# Reshaping a minibinder against glycine–tRNA ligase

A loop phenylalanine, with a glutamate on one side and a threonine on the other, marks this site on glycine–tRNA ligase from Actinomycetes, the enzyme that attaches glycine to its tRNA. The binder is a helical miniprotein of 72 residues. All structures here are modelled, and all binding effects are computed from them rather than measured.

Target sequence: MALVYGERLAEFSRERLDGRPVPDDLRALLIAQWEGRDDFARLLGLEFFEPGELHPFLDTGYLSAEELADPEMRAVNAGAARMAAYVKLVAKGGKGWVGYWLHPDEPTAPAWRLIELDTEFTLWHASGSTLAEGAAAEQAGYQDEPDERLAYAQLAAELAALGLPLSTADFDALDDSDYAVDPEKLMETLIEEERARLGLG

Starting binder: KKEERERNKRETKEVEEVVKENFDILNEATSKYRRSGMASYYFFKRAVEELVGEEIDGVVLRESFRFFLSLL

Predicted starting complex, target first:
């Protein structure tokens, strides 16, 4: 029942989306996961965050006190903390995390810009217009082989059979992210600003 | 897209040679930060782009960083 998940959706929105309405596709995938349907997780490689999991840009608990005190590390962590306001991650997936690029200069219509990150933050990329499309594209385009078009089409067909049709089954028709503000360059700029605040060259 | 992939493969090999030839510099630049992927990559990127003298495409840089990590 839709009402069964109302409080859980509100909590997810508060923690992950700053209280924004949960997009329809994300809501469907969240409910599927909460109902124990792991077929989407298998096909898309997604695991949505549980309550209380920390944003990766804010999670510094693995660092020693000496590392945390290092001014260079402080600048990097401070820049990342500022980026967390714009990078709204919703799931573990692909090579790291997936979510939305919600910088104020980015358009939010007809849909939010997608973003996918790896665990070293060397990739700042997404394809498609929905979370499921982006995840499927990552699963298919991950491989360095000529059959990525076939892989994507097969995933799209399987997802449609499970009730989550993608906007296209054609991998070549997917739009890559076209960000108004380059997230990787902004991260660098924020780190450099924090370095300046700390008097680091 | 095929032309872009071939360019990236060529550029990656060129930057991997820079990484190999300058391993000690890159290791020194990143070694204090090994436990933070974010910081390691940030300092790796700065050091490599300084050595090359220009900005490096994100795909090339990512592959070069993975190559660098494989040498540790």
């Amino acid at each position: 029942m839709a009402l069964v998940y109302g409080e859980r959706l509100a909590e997810f929105s508060r923690e992950r989306l700053d209280g924004r309405p949960v997009p329809d596709d994300l809501r469907a995938l969240l409910i599927a996961q909460w109902e124990g349907r792991d077929d989407f997780a298998r096909l898309l490689g997604l695991e949505f965050f549980e309550p209380g999991e920390l944003h990766p840009f804010l999670d510094t608990g693995y660092l020693s006190a000496e590392e945390l005190a290092d001014p260079e590390m402080r600048a990097v962590n401070a820049g990342a903390a500022r980026m967390a306001a714009y990078v709204k991650l919703v799931a573990k997936g692909g090579k790291g995390w997936v979510g939305y690029w919600l910088h104020p200069d980015e358009p939010t219509a007809p849909a939010w810009r997608l973003i996918e990150l790896d665990t070293e933050f060397t990739l700042w990329h997404a394809s498609g217009s929905t979370l499921a499309e982006g995840a499927a594209a990552e699963q298919a385009g991950y491989q360095d082989e000529p059959d990525e078009r076939l892989a994507y089409a097969q995933l799209a067909a399987e997802l449609a059979a499970l009730g989550l049709p993608l906007s296209t089954a054609d991998f070549d028709a997917l739009d890559d992210s076209d960000y108004a503000v380059d997230p990787e360059k902004l991260m660098e700029t924020l780190i450099e600003e924090e370095r300046a605040r700390l008097g680091l060259g | 897209k095929k032309e872009e992939r071939e360019r990236n493969k060529r550029e990656t090999k060129e930057v991997e040679e820079v990484v190999k030839e300058n391993f000690d510099i890159l290791n020194e630049a990143t070694s204090k930060y090994r436990r933070s992927g974010m910081a390691s990559y940030y300092f790796f990127k700065r050091a490599v782009e300084e050595l090359v003298g220009e900005e490096i495409d994100g795909v090339v840089l990512r592959e070069s960083f993975r190559f660098f990590l494989s040498l540790l």

Each mutant is made from the reference, the best design so far, and compared with it. The starting binder is the first reference, and substitutions are always in the binder.

## 1. Arg5Asp/Ser36Thr/Met38Gly

Arg5, in helix 1, has no steady target contact. Loop residue Ser36 hydrogen-bonds to target Tyr62 and touches Met73, while Met38, in helix 2, nestles against target Phe57, Ala80 and Phe121. What is the predicted effect of Arg5Asp/Ser36Thr/Met38Gly on binding?

Result: Strongly negative. The binder can no longer be placed reliably on the target. Losing the hydrophobic side chain at 38 is a plausible cause, but the substitutions cannot be separated.

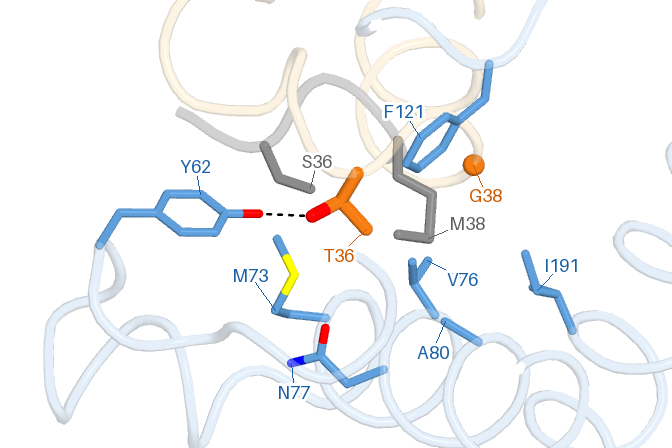
Met38Gly and Ser36Thr, with old side chains gray and new ones orange, near target Tyr62, Met73 and Phe121 in blue. These views use one predicted model apiece and draw its polar contacts as dashes; the text follows the consensus of the predictions, so the two can differ.

## 2. Met38Trp/Tyr42Trp/Phe65Ser

Met38 faces the hydrophobic patch around target Phe121. Tyr42, in helix 2, contacts target Ile191, Glu192 and Arg195, and Phe65, in helix 3, rests on target Glu120 and Thr122. Would Met38Trp/Tyr42Trp/Phe65Ser be a predicted gain or loss?

Result: A loss. Both tryptophans reach additional target residues, including Met187, but Ser65 holds no steady contact. Crowding at 38 or the missing ring at 65 may outweigh the added surface.

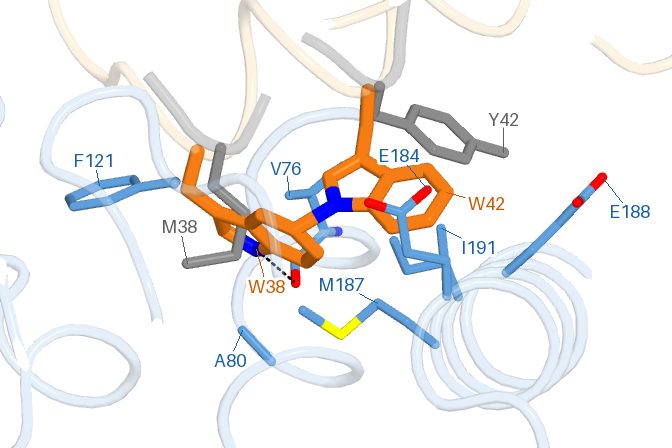
Met38Trp and Tyr42Trp with target Phe121, Met187 and Ile191.

## 3. Arg35Leu

Loop residue Arg35 forms a salt bridge with target Glu67, touches Leu63 and hydrogen-bonds to the Tyr62 backbone. Is Arg35Leu predicted to be better, worse or tied?

Result: Worse. Leu35 only leans on target Tyr62. It has neither a charge nor a side-chain hydrogen-bond donor, which probably suits this polar edge poorly.

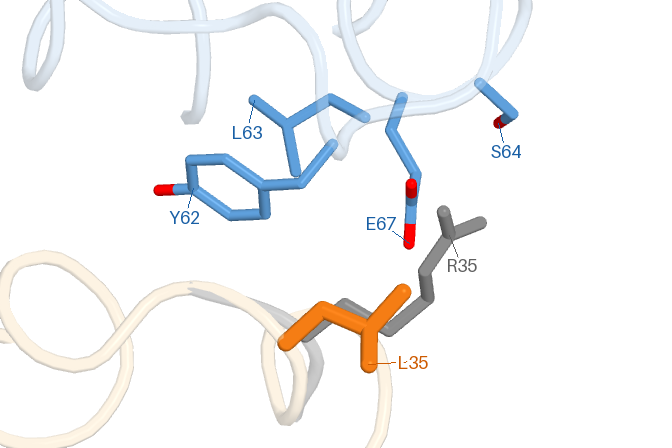
Arg35Leu with target Tyr62, Leu63 and Glu67.

## 4. Ala39Phe/Phe43Trp/Arg46Lys

Along helix 2, Ala39 sits against target Met73 and Val76, Phe43 touches target Glu72, and Arg46 lies near the like charge of target Arg195. Does Ala39Phe/Phe43Trp/Arg46Lys undermine the reference's predicted binding?

Result: Yes, severely, and no dependable binding arrangement emerges. A ring may not fit where alanine's methyl group sits, though the other substitutions could contribute.

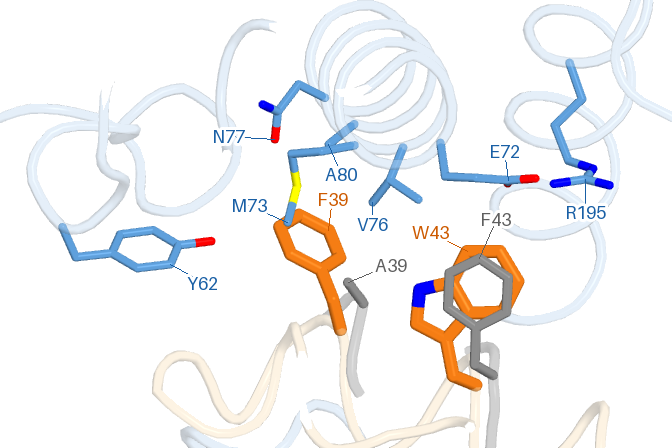
Ala39Phe and Phe43Trp with target Glu72, Met73 and Val76.

## 5. Tyr33Asn

Loop residue Tyr33 lies across target Glu72 and Met73. What is the computed effect of Tyr33Asn on binding?

Result: Negative. Asn33 keeps only the contact with target Met73, probably because it is too short to span the surface the ring covers.

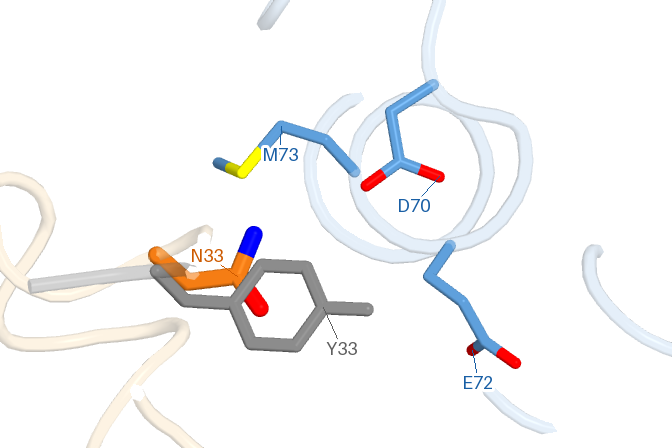
Tyr33Asn with target Asp70, Glu72 and Met73.

## 6. Arg62Gln

Arg62, in helix 3, touches target Thr122 and sits near the positive target Lys95. Is Arg62Gln expected to be a gain or a loss?

Result: Neither, so the reference stands. Gln62 removes the like-charge pairing and hydrogen-bonds to the target's Thr122 backbone. The contacts do not explain why this brings no benefit.

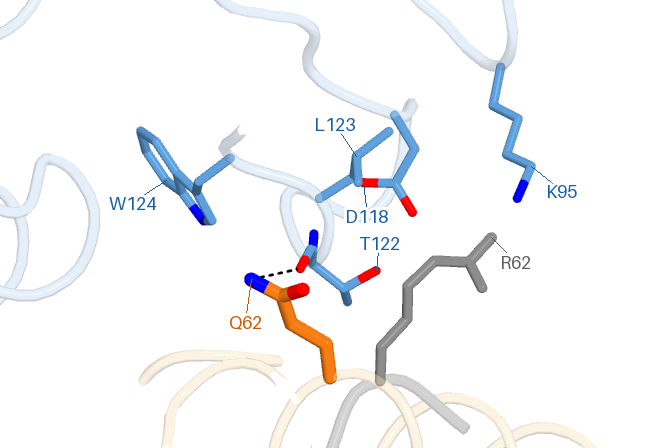
Arg62Gln with target Lys95, Thr122 and Trp124.

## 7. Phe65Met

The Phe65 ring covers target Glu120 and Thr122. Does the prediction for Phe65Met come out better, worse or tied?

Result: Tied, and Phe65 stays. Met65 only grazes those residues, while binder Met38 gains contact with target Met187 and binder Tyr41 settles against target Glu184, perhaps compensating.

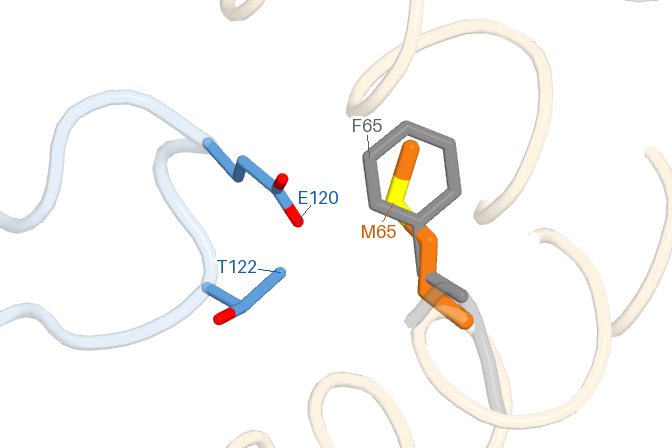
Phe65Met with target Glu120 and Thr122.

## 8. Gly37Lys/Met38Leu/Phe43Ile

In helix 2, Gly37 scarcely reaches target Glu120, Met38 meets target Phe57, Ala80 and Phe121, and Phe43 touches target Glu72. Does Gly37Lys/Met38Leu/Phe43Ile undermine the modelled binding?

Result: No, it builds on it and becomes the reference. Lys37 forms a salt bridge with target Glu120, Leu38 exchanges target Ala80 for Val76 and Met187, and Ile43 just brushes target Glu72. Binder Tyr33 gains a hydrogen bond to target Asp70, while binder Tyr41 and Tyr42 lose theirs. The new charge pair plausibly helps, but the credit belongs to the set.

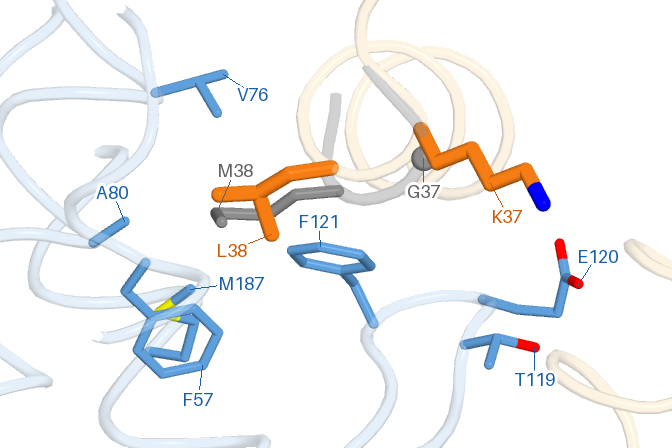
Met38Leu and Gly37Lys with target Val76, Glu120, Phe121 and Met187.

## 9. Tyr42Trp

Tyr42 now lies along a target helix at Met187, Glu188 and Ile191. What effect is Tyr42Trp predicted to have on binding?

Result: Neutral, so the reference is unchanged. Trp42 keeps those contacts and adds target Glu184, apparently too little to matter here.

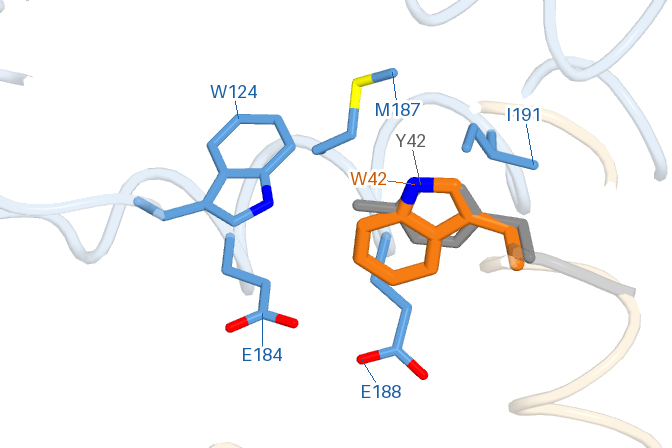
Tyr42Trp with target Glu184, Met187, Glu188 and Ile191.

## 10. Lys45Arg

Lys45, in helix 2, forms a salt bridge with target Glu188. Would Lys45Arg be a gain or a loss for computed binding?

Result: A gain, and the new reference. Arg45 bridges both target Glu184 and Glu188, and binder Tyr41 and Arg62 also engage that Glu184. Arginine's broad guanidinium group probably suits two carboxylates a helical turn apart better than lysine's single amine does.

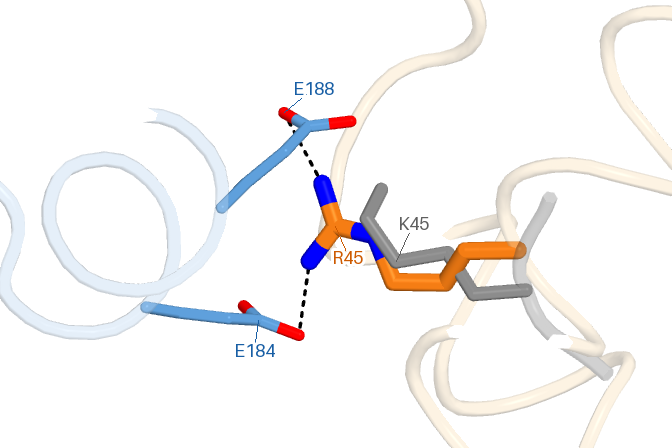
Lys45Arg with target Glu184 and Glu188.

## 11. Ile43Asn

Ile43 makes only glancing contact with target Glu72. Is Ile43Asn better, worse or a tie in predicted binding?

Result: Far worse. Asn43 has no steady target contact, and binder Arg45 and Arg62 lie less snugly against target Glu184. The direct contacts hardly explain so large a drop. Asparagine is polar and a poor helix former, so it may unsettle helix 2.

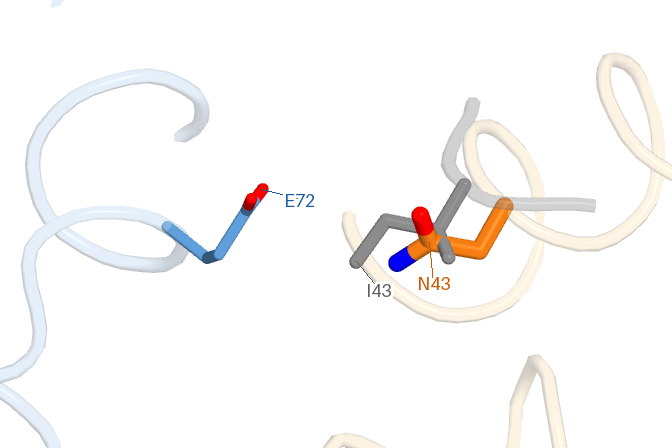
Ile43Asn with target Glu72.

## 12. Tyr42Trp alongside Arg45

With Arg45 present, Tyr42 touches target Trp124, Met187, Glu188 and Ile191 and hydrogen-bonds to the Glu184 backbone. Does Tyr42Trp undermine this reference's predicted binding?

Result: No, it improves on it and is carried forward. Trp42 spreads over all those residues, though without the hydrogen bond. Binder Tyr41 shifts from target Glu184 to Phe121, and binder Ile43 reaches target Val76. The same substitution is neutral in mutant 9, which has Lys45, suggesting that the larger ring's value depends on its neighbour.

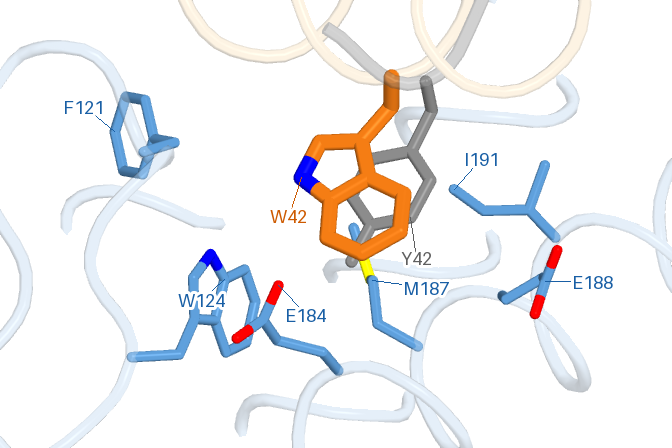
Tyr42Trp with target Trp124, Glu184, Met187 and Ile191.

## 13. Leu38Met

Leu38 sits among target Val76, Phe121 and Met187. What is the modelled effect of Leu38Met, which restores the starting residue?

Result: Neutral, and Leu38 stays. Met38 adds target Phe57, while binder Arg35 and Arg62 lose hydrogen bonds involving backbone atoms. The patch seems to accept either medium-sized hydrophobic side chain.

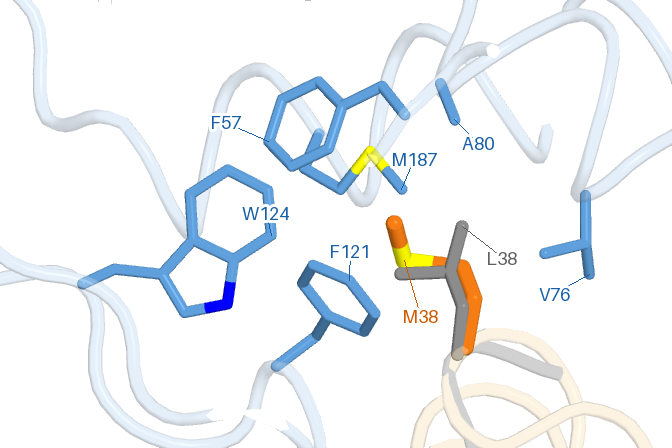
Leu38Met with target Phe57, Val76, Phe121 and Met187.

## 14. Gly58Lys

Gly58, in helix 3, is only just in reach of target Glu184. Would Gly58Lys be a predicted gain or loss?

Result: Neither, and it is not kept. Lys58 forms salt bridges with target Asp182 and Glu184, while binder Arg62 loses its hydrogen bond to target Thr122. The cost of ordering lysine and stripping away its water may also offset the new pairs.

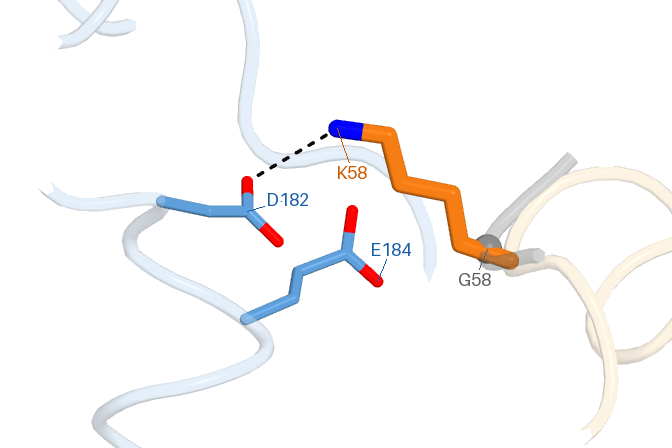
Gly58Lys with target Asp182 and Glu184.

## 15. Ala39Trp/Arg45Asn/Glu49Arg

In helix 2, Ala39 fits against target Met73 and Val76, Arg45 pairs with target Glu184, and Glu49 lies near the similarly negative target Glu188. Is Ala39Trp/Arg45Asn/Glu49Arg computed to be better, worse or tied?

Result: Far worse. Arg49 gains a salt bridge with target Glu188 and Trp39 keeps alanine's partners, but Asn45 has no steady contact. Binder Tyr33 also leaves target Glu72. The lost arginine at 45 and the bulk at 39 are both plausible causes.

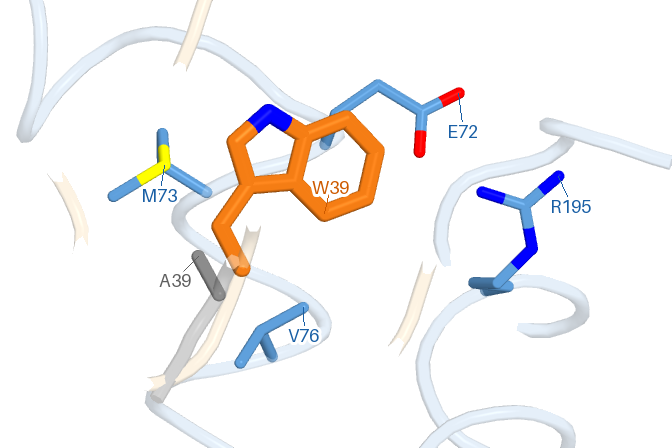
Ala39Trp with target Glu72, Met73 and Val76.

## 16. Phe65Leu

Phe65 now rests on target Thr122. Does Phe65Leu undermine the expected binding?

Result: Yes. Leu65 only skims that threonine, and binder Ile43 loses target Val76. Reduced coverage may matter, but methionine also makes little contact and ties in an earlier background, so the contacts do not fully explain the loss.

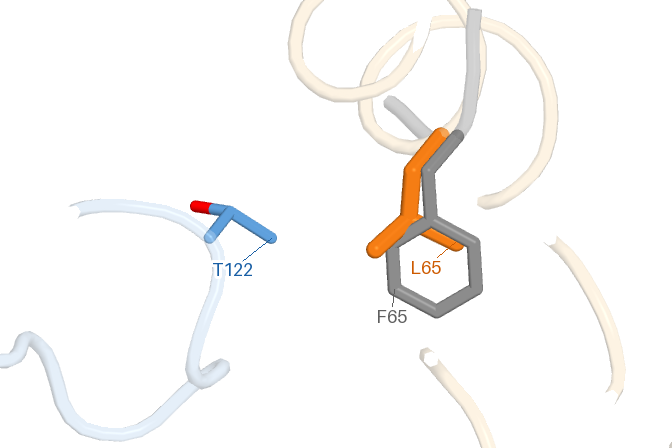
Phe65Leu with target Thr122.

## 17. Arg45Asn

Arg45 holds a salt bridge to target Glu184. What is the predicted effect of Arg45Asn alone?

Result: Strongly negative. Asn45 makes no lasting contact, and a new salt bridge from binder Arg62 to target Glu184 does not rescue it. Position 45 appears to need reach and positive charge. This substitution could account for the drop in mutant 15, leaving the effects of Trp39 and Arg49 unresolved.

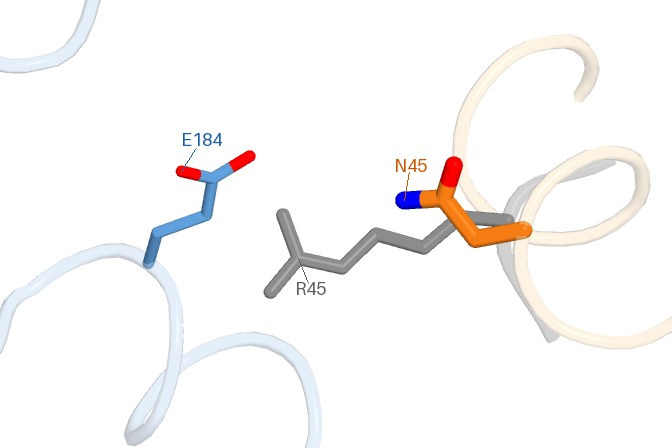
Arg45Asn with target Glu184.

## The best design

Mutant 12 is the best overall and is predicted to bind far better than the start, with a confidently modelled interface. It carries Gly37Lys/Met38Leu/Tyr42Trp/Phe43Ile/Lys45Arg.

Final sequence: KKEERERNKRETKEVEEVVKENFDILNEATSKYRRSKLASYWIFRRAVEELVGEEIDGVVLRESFRFFLSLL

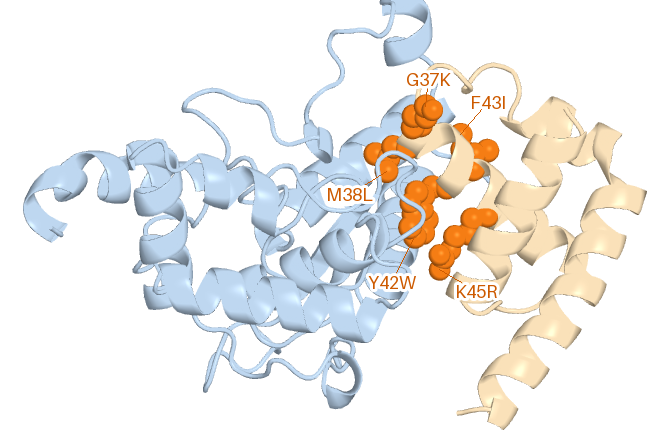
The whole final complex, with the target pale blue, the binder pale orange and side chains that differ from the start as orange spheres.

## What this target wants from a binder

The predictions favor an interface carried by binder helix 2, with a hydrophobic centre and positive flanks. Leucine or methionine at 38 suits target Val76, Phe121 and Met187. Arginine at 45 suits the acidic surface at target Glu184 and Glu188, and with it present, tryptophan at 42 outperforms tyrosine. Lysine at 37, facing target Glu120, and isoleucine at 43 are favored as part of a set. Alanine is the safest choice at 39, although larger residues appear there only alongside other substitutions.

In the preceding binder loop, the predictions favor tyrosine at 33 over target Glu72 and Met73, and arginine at 35 opposite target Glu67. In helix 3, phenylalanine at 65 covers target Thr122, with methionine tolerated in the starting background.

They argue against asparagine at 33, 43 or 45 and leucine at 35 or 65, and less certainly against glycine or tryptophan at 38. An added salt bridge is no guarantee of better predicted binding, as lysine at 58 shows.